The target is a Uma2 family endonuclease from Deinococcus, and the sequence shown may be only one domain of it.

Target sequence: MSAPSLQPMSVAEYLRTEESSPVKREYVGGYVYALHGATKAQAGTSGQHVEIGVNIVAALHRAARAQGCRLYSSDMKLRLPYASNFYYPDVMLVCSAERPDSHYETAPCLLVEIISPSTASTDRLAKHAAYTAIPSLQTYLIVEQQERRVYVYQRGGSEWELSEQVGSGDILLPCVGQSLSLDDIYSGVLDS

The binder is a 63-residue minibinder built from two helices joined by a short loop. Helix 1 includes positions 5 to 27, and helix 2 includes positions 42 to 61.

Starting design: MSIEKKIKILKILISQFENTSERVKELFEELEDNGGDPEIFEELKQALIYLVNLQKFIIKIIQ

The predicted pose of the binder on its target:
Amino acid sequence: MSAPSLQPMSVAEYLRTEESSPVKREYVGGYVYALHGATKAQAGTSGQHVEIGVNIVAALHRAARAQGCRLYSSDMKLRLPYASNFYYPDVMLVCSAERPDSHYETAPCLLVEIISPSTASTDRLAKHAAYTAIPSLQTYLIVEQQERRVYVYQRGGSEWELSEQVGSGDILLPCVGQSLSLDDIYSGVLDS
Amino acid sequence: MSIEKKIKILKILISQFENTSERVKELFEELEDNGGDPEIFEELKQALIYLVNLQKFIIKIIQ
């Protein structure tokens, strides 16, 4: 997590200043946090991160279109109205017909975060707390970028079930009624 | 985790807990004023679930 602003900011002020911000910023608990790799000077996003994101979007594109879902890469805001939080998930799938705004979504059914070893534990736990409160969310994936490993959180009734896919495997995505394989995720990046 | 890192993370989580608690109060007042609007009731449930999640995470950090 980057260094936050030390002054609190209202949601309205965040949205207004985010329009002209040279970097993407997440909004959590009244504070904004610049994303690593959001500026050209900081290049925190690796080629592997970007390629994995492209692989996932490509693998899901046809199914998303067939079911009338909106599929986003990392430039669409996720808003949690009940917490006044805004995030930029690496992949977000929304199958609700309703559009809350042209600049954010509120009802994803799939969220994906692609992580590096250096940021994995703290950001993962904080986002897990926020994302698992989203009533529409069926699947939350945490995808490692330096090994073939995906942590899979699936909604199972009133509880979330955590499992892990290592090396190979398929992840069922209830949101679109099909699977996403580790081979698809890591194709050309970390081939088995 | 160092105590300094724990304090930094806790500051954020406690701020979010306070912010969400205020949101719960606002939503409850709106629910009373609007006679049980289902959308407001659903948002209230989401905020409460998020408070539970935040509490669990805070407890993990201070252990």
């Amino acid at each position: 997590m980057s260094a936050p602003s030390l002054q609190p900011m209202s949601v309205a002020e965040y949205l207004r200043t985010e329009e002209s911000s040279p970097v993407k910023r997440e909004y959590v608990g009244g504070y904004v946090y610049a994303l690593h790799g959001a500026t050209k000077a900081q290049a925190g996003t690796s080629g592997q991160h970007v390629e994995i994101g492209v692989n996932i979007v490509a693998a899901l594109h046809r199914a998303a279109r067939a079911q009338g879902c909106r599929l986003y890469s990392s430039d669409m805001k996720l808003r949690l109205p009940y917490a006044s939080n805004f995030y930029y998930p690496d992949v977000m799938l929304v199958c609700s017909a309703e559009r809350p705004d042209s600049h954010y979504e509120t009802a994803p059914c799939l969220l994906v975060e692609i992580i590096s070893p250096s940021t994995a534990s703290t950001d993962r736990l904080a986002k897990h707390a926020a994302y698992t409160a989203i009533p529409s969310l069926q699947t939350y994936l945490i995808v490692e970028q330096q090994e073939r490993r995906v942590y899979v959180y699936q909604r199972g009734g009133s509880e979330w079930e955590l499992s892990e896919q290592v090396g190979s495997g398929d992840i069922l995505l209830p949101c679109v009624g099909q699977s996403l394989s580790l081979d698809d995720i890591y194709s050309g990046v970390l081939d088995s | 985790m160092s105590i300094e890192k724990k304090i930094k993370i806790l500051k954020i989580l406690i701020s979010q807990f306070e912010n969400t608690s205020e949101r719960v109060k606002e939503l409850f007042e709106e629910l009373e004023d609007n006679g049980g609007d289902p959308e407001i009731f659903e948002e209230l449930k989401q905020a409460l679930i998020y408070l539970v999640n935040l509490q669990k995470f805070i407890i993990k950090i201070i252990q």

All structures and binding outcomes described here are computed predictions; none has been measured. How does the starting design sit on the target? The model cannot settle on a placement, so no contact can be assigned to any of its residues. Each variant below is compared with the best design so far, which at first is this one.

Take three mutations together: T20S on helix 1, with E43M and Q46F on helix 2. The first trims a small polar residue, the second replaces a negative charge with a flexible nonpolar chain, and the third exchanges a polar amide for an aromatic ring. The old residues have no dependable contacts. How does the variant compare? It is a poorer predicted binder, and the starting design stays the best. The new residues have no trustworthy placement either, so the contacts cannot explain the result or divide the blame among the three.

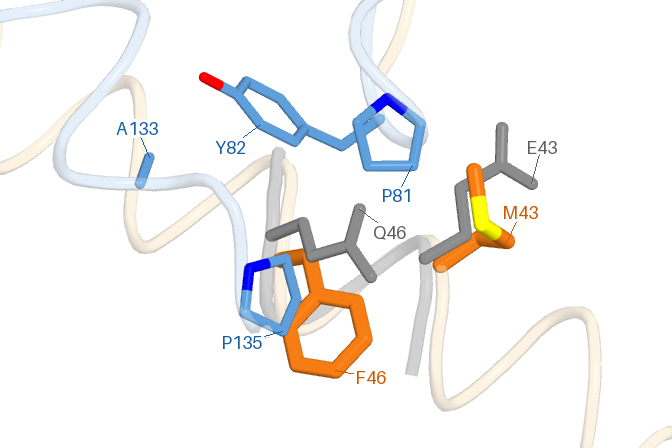
Close-up of Q46F and E43M, with the old side chains in gray, the new ones in orange, and the target's P81, Y82, A133 and P135 in blue. Each close-up shows one of several predicted models, with close polar atoms joined by dashes; the text follows the consensus of the predictions, so the two can differ.

What if Y50, on helix 2, becomes leucine? Y50L removes both the aromatic ring and its hydroxyl, leaving a smaller, wholly nonpolar side chain. Y50 has no reliable contacts in the unplaced starting design. The variant comes out behind in the prediction, and Y50 is kept. L50 has no settled placement, so the contacts offer no explanation; the loss of aromaticity or of the hydroxyl could each matter.

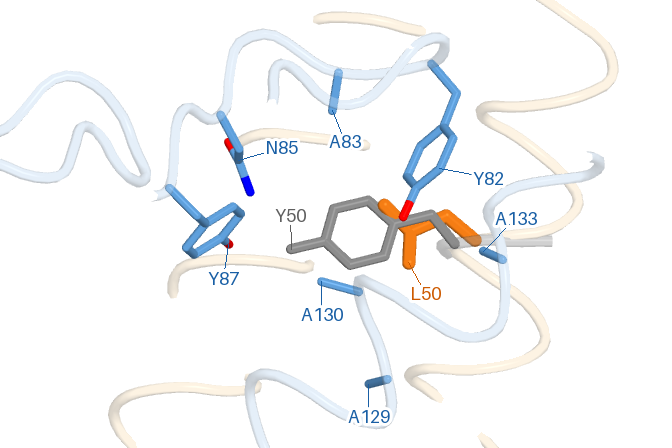
Close-up of Y50L with the target's Y82, A83, N85, Y87, A129, A130 and A133.

Position 46 can be tested again with a different side chain. Q46S replaces the long amide with a short hydroxyl group, and Q46 still has no assignable contacts. What does the smaller polar residue do? It is predicted to boost binding by a large margin, and S46 is carried forward. The model now finds a pose in which S46 rests against the target's Y82 and hydrogen-bonds to the backbone of the target's A133. A likely reason is that serine is small enough to fit closely while remaining polar.

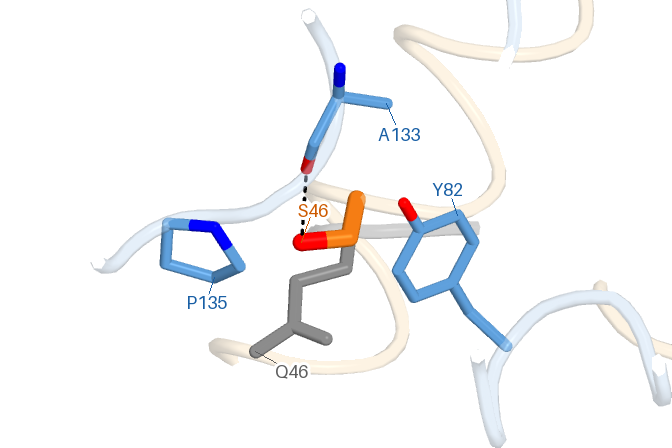
Close-up of Q46S with the target's Y82, A133 and P135.

With a pose available, R23 on helix 1 can be examined. It hydrogen-bonds to the backbone of the target's P81 and lies against the target's Y82. What follows from R23V, which swaps a long, charged side chain for a short nonpolar one? The modelled interaction gets much weaker, so R23 stays. V23 still touches Y82 but no longer bonds to P81. Valine's side chain cannot hydrogen-bond, which probably accounts for part of the loss.

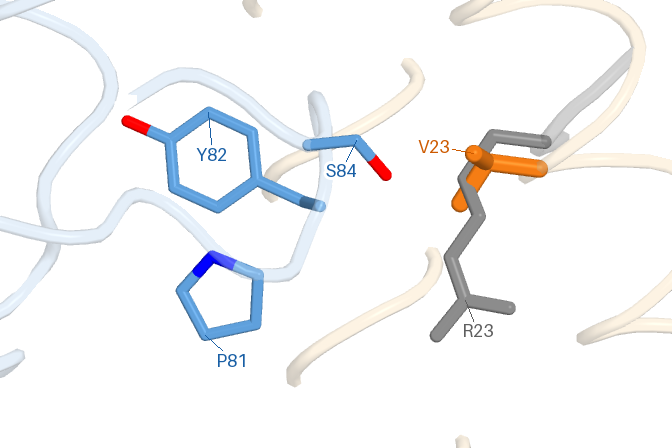
Close-up of R23V with the target's P81, Y82 and S84.

Y50 now has visible partners: it lies against the target's Y82, A83, A129 and A130, and hydrogen-bonds to the target's N85. How does the complex respond to Y50F, which keeps the ring and removes only the hydroxyl? The mutation is predicted to destabilize the complex severely, and Y50 remains. The model loses its confident placement, so F50 has no contacts to report. Since only the hydroxyl is removed, its bond to N85 is probably important in this version of the design.

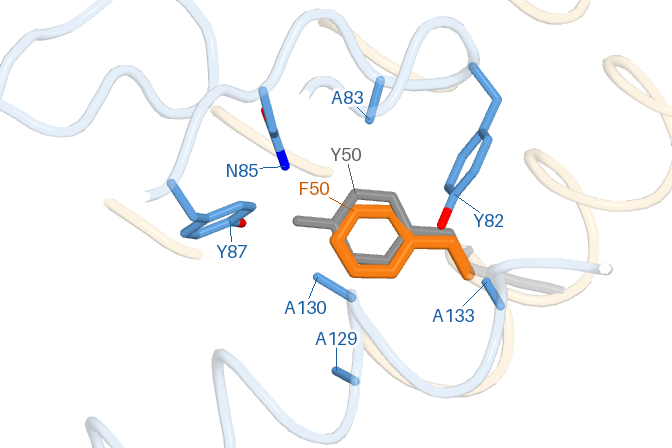
Close-up of Y50F, with the variant laid onto the earlier design's pose, and the target's Y82, A83, N85, Y87, A129, A130 and A133.

Does R23V behave differently in company? Here it is joined by E43N and I61V, both on helix 2. R23 has the P81 and Y82 contacts already described, E43 rests on the target's P81 and Y82, and I61 only grazes the target's T122. The R23V/E43N/I61V variant is predicted to diminish binding, and none of the three is kept. V23 holds on to Y82 without the bond to P81, N43 makes only slight contact with P81 and Y82, and V61 has no steady partner. The thinner contacts fit the result, but the three effects cannot be separated.

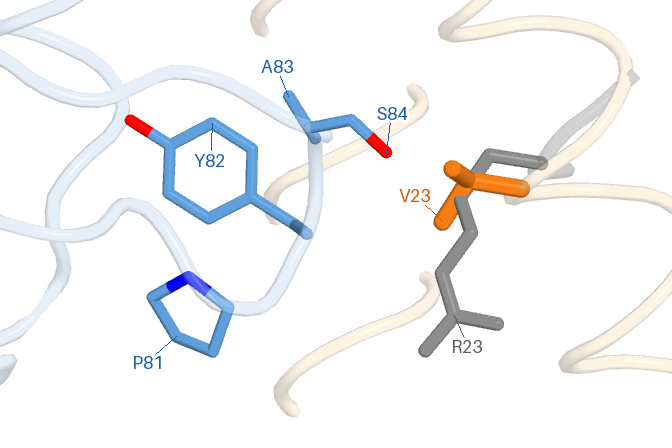
Close-up of R23V with the target's P81, Y82, A83 and S84.

Consider I9A on helix 1 with A47S and Y50F on helix 2. I9 lies against the target's T122, A47 against the target's Y82, and Y50 has the four packing partners and the N85 bond noted above. Where does this I9A/A47S/Y50F variant land? It comes out far behind in the prediction, and all three old residues stay. The placement is lost again, so no new contacts can be read. Y50F alone also fares much worse in this background, so it may be a main contributor, though the other two are not cleared.

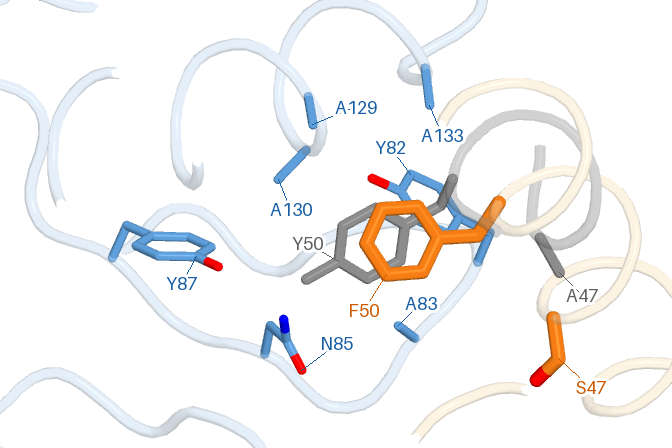
Close-up of Y50F and A47S with the target's Y82, A83, N85, Y87, A129, A130 and A133.

What happens when three side chains near the target's Y82 are shortened at once, by T20S, R23S and E43T? T20 grazes the target's Y82 and A83, R23 bonds to the P81 backbone and rests on Y82, and E43 touches both P81 and Y82. The variant is a far poorer predicted binder, and the best design so far is unchanged. No confident placement survives. Losing the reach of arginine is a plausible cause, but this combination does not isolate it.

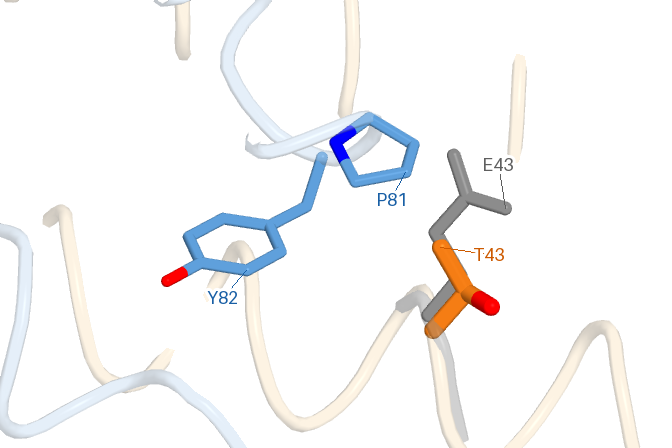
Close-up of E43T, with the variant laid onto the earlier design's pose, and the target's P81 and Y82.

Now try N19S on helix 1 with E43N and A47S on helix 2. N19 packs against the target's G29 and hydrogen-bonds to its backbone; E43 rests on the target's P81 and Y82, and A47 on Y82. Is the trade worthwhile? The prediction is essentially level, so the best design so far stands. S19 keeps only its packing on G29 and N43 only grazes P81 and Y82, while S47 adds a hydrogen bond to the backbone of Y82. The binder's F57 also shifts, giving up the target's T122 and A126 for A129. Gains and losses may roughly cancel.

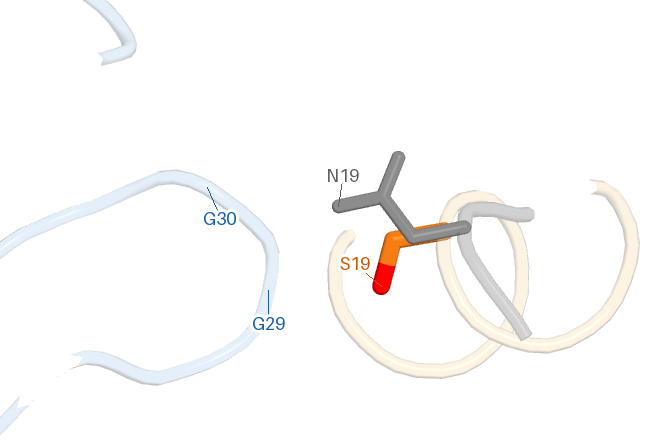
Close-up of N19S with the target's G29 and G30.

L27, near the end of helix 1, has no steady contact with the target. Does it matter, then, if L27H replaces this nonpolar side chain with a polar ring? Binding is predicted to diminish greatly, and L27 is retained. The variant has no confident placement, and the old contacts do not explain so large an effect. Perhaps the nonpolar leucine supports the binder's own fold.

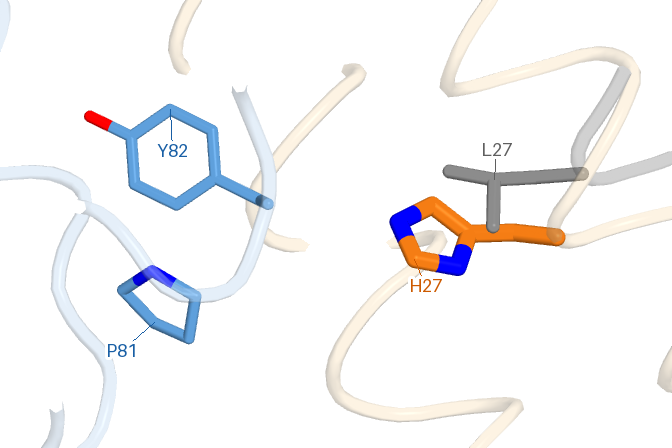
Close-up of L27H with the target's P81 and Y82.

Next come S15I on helix 1 and Y50F/F57A on helix 2. S15 grazes the target's G29 and Y31. Y50 has its packing around Y82 and its bond to N85, and F57 lies against the target's T122, L125 and A126. What does the trio do? It is predicted to stabilize the complex, and all three mutations are carried forward. I15 now packs on G29 and Y31, F50 keeps all four of the tyrosine's packing partners but not the N85 bond, and A57 retains only L125. Elsewhere, the binder's L13 reaches A126, Q16 bonds to N85 and I61 meets L125, while E42 leaves P135 and S46 loses its bond to A133. Q16 may make up for the missing tyrosine hydroxyl, which would fit the earlier failures of Y50F, but no single mutation can claim the gain.

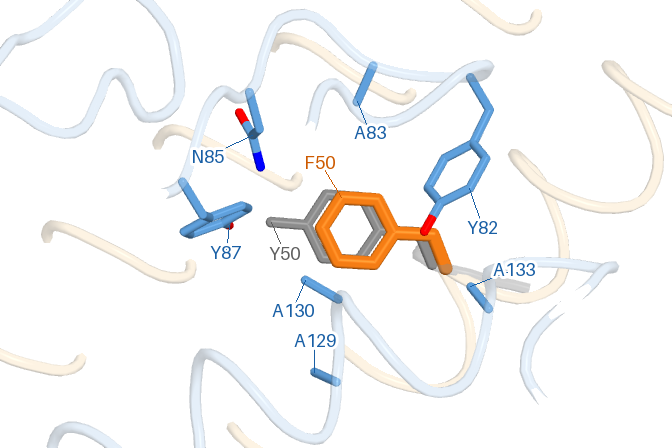
Close-up of Y50F with the target's Y82, A83, N85, Y87, A129, A130 and A133.

In this new background S46 still rests on the target's Y82. Would a large aromatic ring there, S46F, do more? The modelled interaction gets far weaker, and serine stays. F46 touches both Y82 and P135, and the binder's F50 gains A133, so the contact list alone does not explain the drop. The ring may simply be too bulky for this spot.

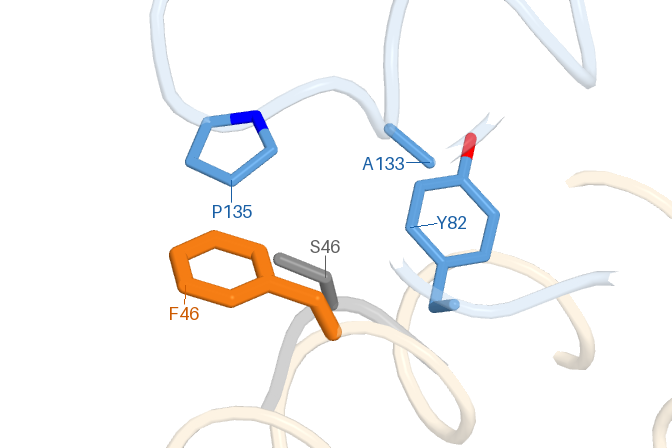
Close-up of S46F with the target's Y82, A133 and P135.

I12, on helix 1, only brushes the target's V28 and Y33. What does I12Y bring, with its larger aromatic side chain? The variant is a better predicted binder, and Y12 joins the best design so far. Y12 packs on the target's M1, V28, Y33 and A126. Its greater size probably lets it cover more of this largely nonpolar patch.

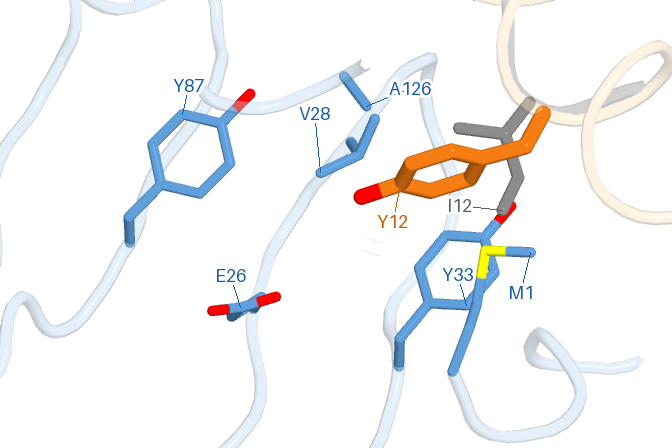
Close-up of I12Y with the target's M1, E26, V28, Y33, Y87 and A126.

N53, on helix 2, packs on the target's A129, hydrogen-bonds to that residue's backbone, and bonds to the target's T132. Can N53M, a longer nonpolar side chain, take its place? The prediction is that the complex is strongly destabilized, so N53 stays. M53 has no confident placement. Methionine cannot replace the amide's hydrogen bonds, which is the likeliest reason.

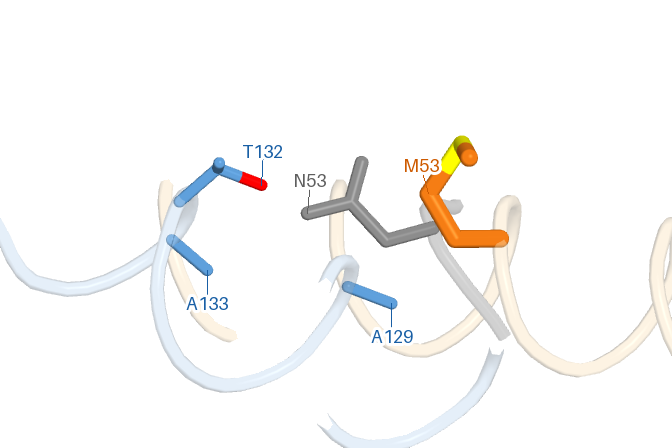
Close-up of N53M with the target's A129, T132 and A133.

Try a charged residue there instead: N53E, combined with I15V and R23G on helix 1. N53 has the bonds just described, I15 packs on the target's G29 and Y31, and R23 at this stage only grazes Y82. How does the variant rank? It comes out far behind in the prediction, and nothing is carried forward. E53 still packs on A129 but loses both hydrogen bonds, V15 only brushes G29, G23 has no steady contact, and the binder's E43 leaves Y82. The lost bonds at position 53 may weigh heavily, though the three mutations are not separated.

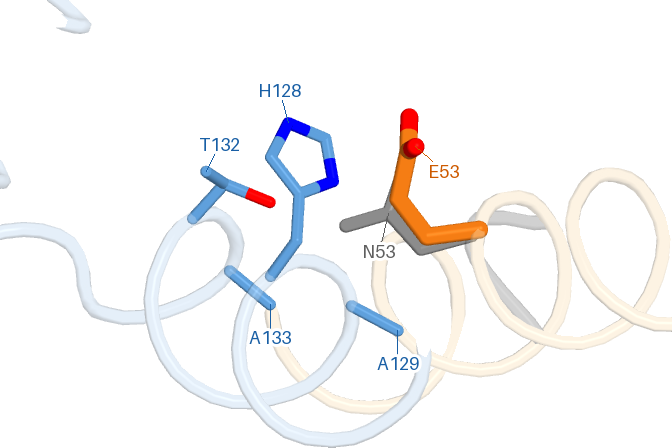
Close-up of N53E with the target's H128, A129, T132 and A133.

E43 rests on the target's Y82. What does E43T do on its own, removing the charge and shortening the side chain? Almost nothing: the predicted binding is about the same, and E43 stays. T43 packs on P81 and Y82. Nearby, R23 regains its bond to the P81 backbone and its packing on Y82, while N19 exchanges a bond to the G29 backbone for one to the A83 backbone. The negative charge seems unnecessary at this position.

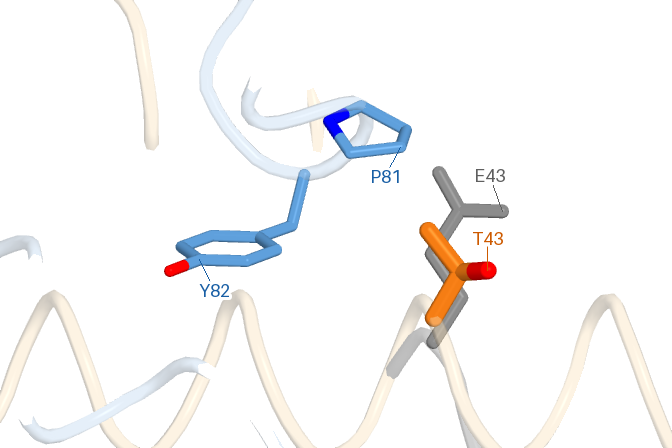
Close-up of E43T with the target's P81 and Y82.

Now trim three side chains together: I9A on helix 1, with E43N and I61V on helix 2. I9 packs on the target's M1 and T122, E43 on Y82, and I61 on L125. Does the I9A/E43N/I61V variant lose by shrinking? It comes out ahead in the prediction, and all three mutations are kept. A9 still packs on T122, N43 grazes P81 and Y82, and V61 grazes L125. Meanwhile N19 gains a bond to the target's S84, and R23 recovers its P81 bond and Y82 packing. Smaller side chains may let the helices settle closer, but the gain belongs to the set.

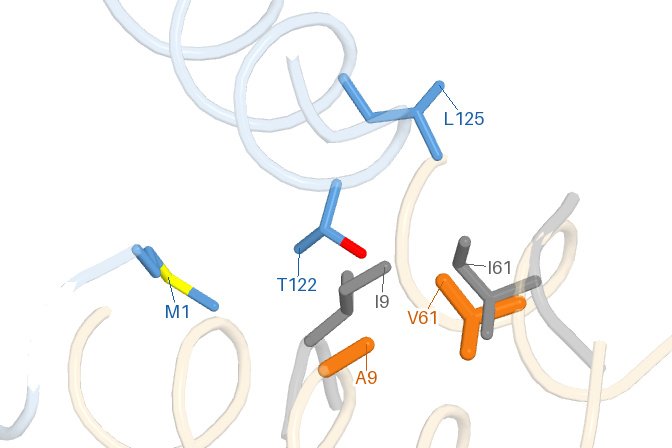
Close-up of I9A and I61V with the target's M1, T122 and L125.

Finally, combine K5E and R23V on helix 1 with A47S on helix 2. K5 has no steady contact, R23 bonds to the P81 backbone and packs on Y82, and A47 just brushes Y82. What is the balance? The prediction shows no real change, so the best design so far remains in place. E5 is still without a partner, and V23 packs on Y82 and A83 but loses the P81 bond. S47 packs on Y82 and bonds to its backbone, while the binder's L27 lets go of Y82. The new serine bond may offset the lost arginine bond.

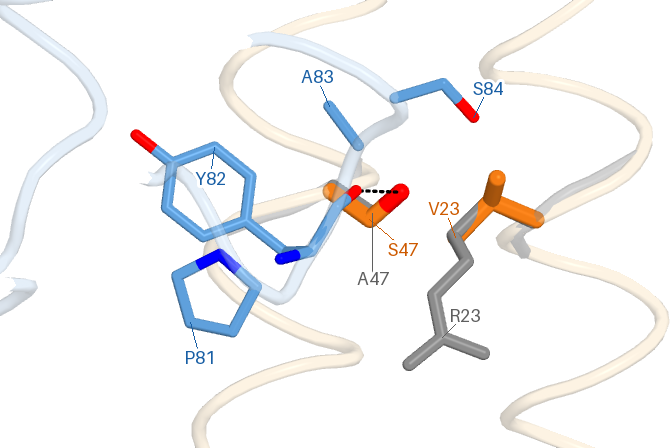
Close-up of R23V and A47S with the target's P81, Y82, A83 and S84.

Which design, then, is the overall best? It is the one carrying I9A, I12Y, S15I, E43N, Q46S, Y50F, F57A and I61V. It is predicted to bind far better than the starting design, and the model places its interface with confidence.

Final design: MSIEKKIKALKYLIIQFENTSERVKELFEELEDNGGDPEIFENLKSALIFLVNLQKAIIKVIQ

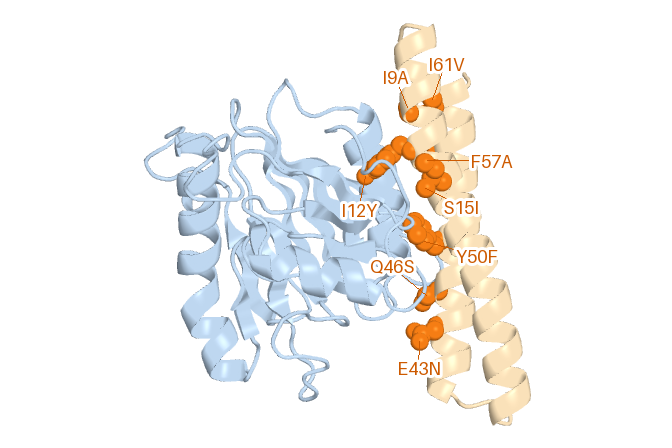
The whole final complex, with the target in pale blue, the binder in pale orange, and the side chains that differ from the start as orange spheres.

What does this target want from a binder? The predictions favor two helices gripping the loop around the target's Y82 and the helical stretch from A126 to A133. On helix 2, position 46 wants a small polar residue: serine reaches Y82 and the A133 backbone, while phenylalanine fares badly, alone or in company. Position 53 wants asparagine, which bonds to the A129 backbone and T132; methionine fails there, and glutamate does so alongside other mutations. Position 50 wants an aromatic ring among Y82, A83, A129 and A130. Whether it needs tyrosine's hydroxyl appears to depend on the surroundings, since phenylalanine is accepted only with S15I and F57A.

On helix 1, position 12 favors a large aromatic residue against M1, V28, Y33 and A126, and isoleucine at 15 suits G29 and Y31, though its own share of the gain is untested. Arginine at 23 is useful for the P81 backbone and Y82, but its loss is costly in one background and roughly neutral in another, where A47S and K5E come with it. Leucine at 27 should stay nonpolar, as histidine there is heavily penalized. Position 43 is more forgiving, and small residues at 9 and 61 are acceptable as part of a set. Above all, the predictions advise against bulk at 46, against giving up the hydrogen bonds at 53, and against assuming that a mutation will behave the same way in every background.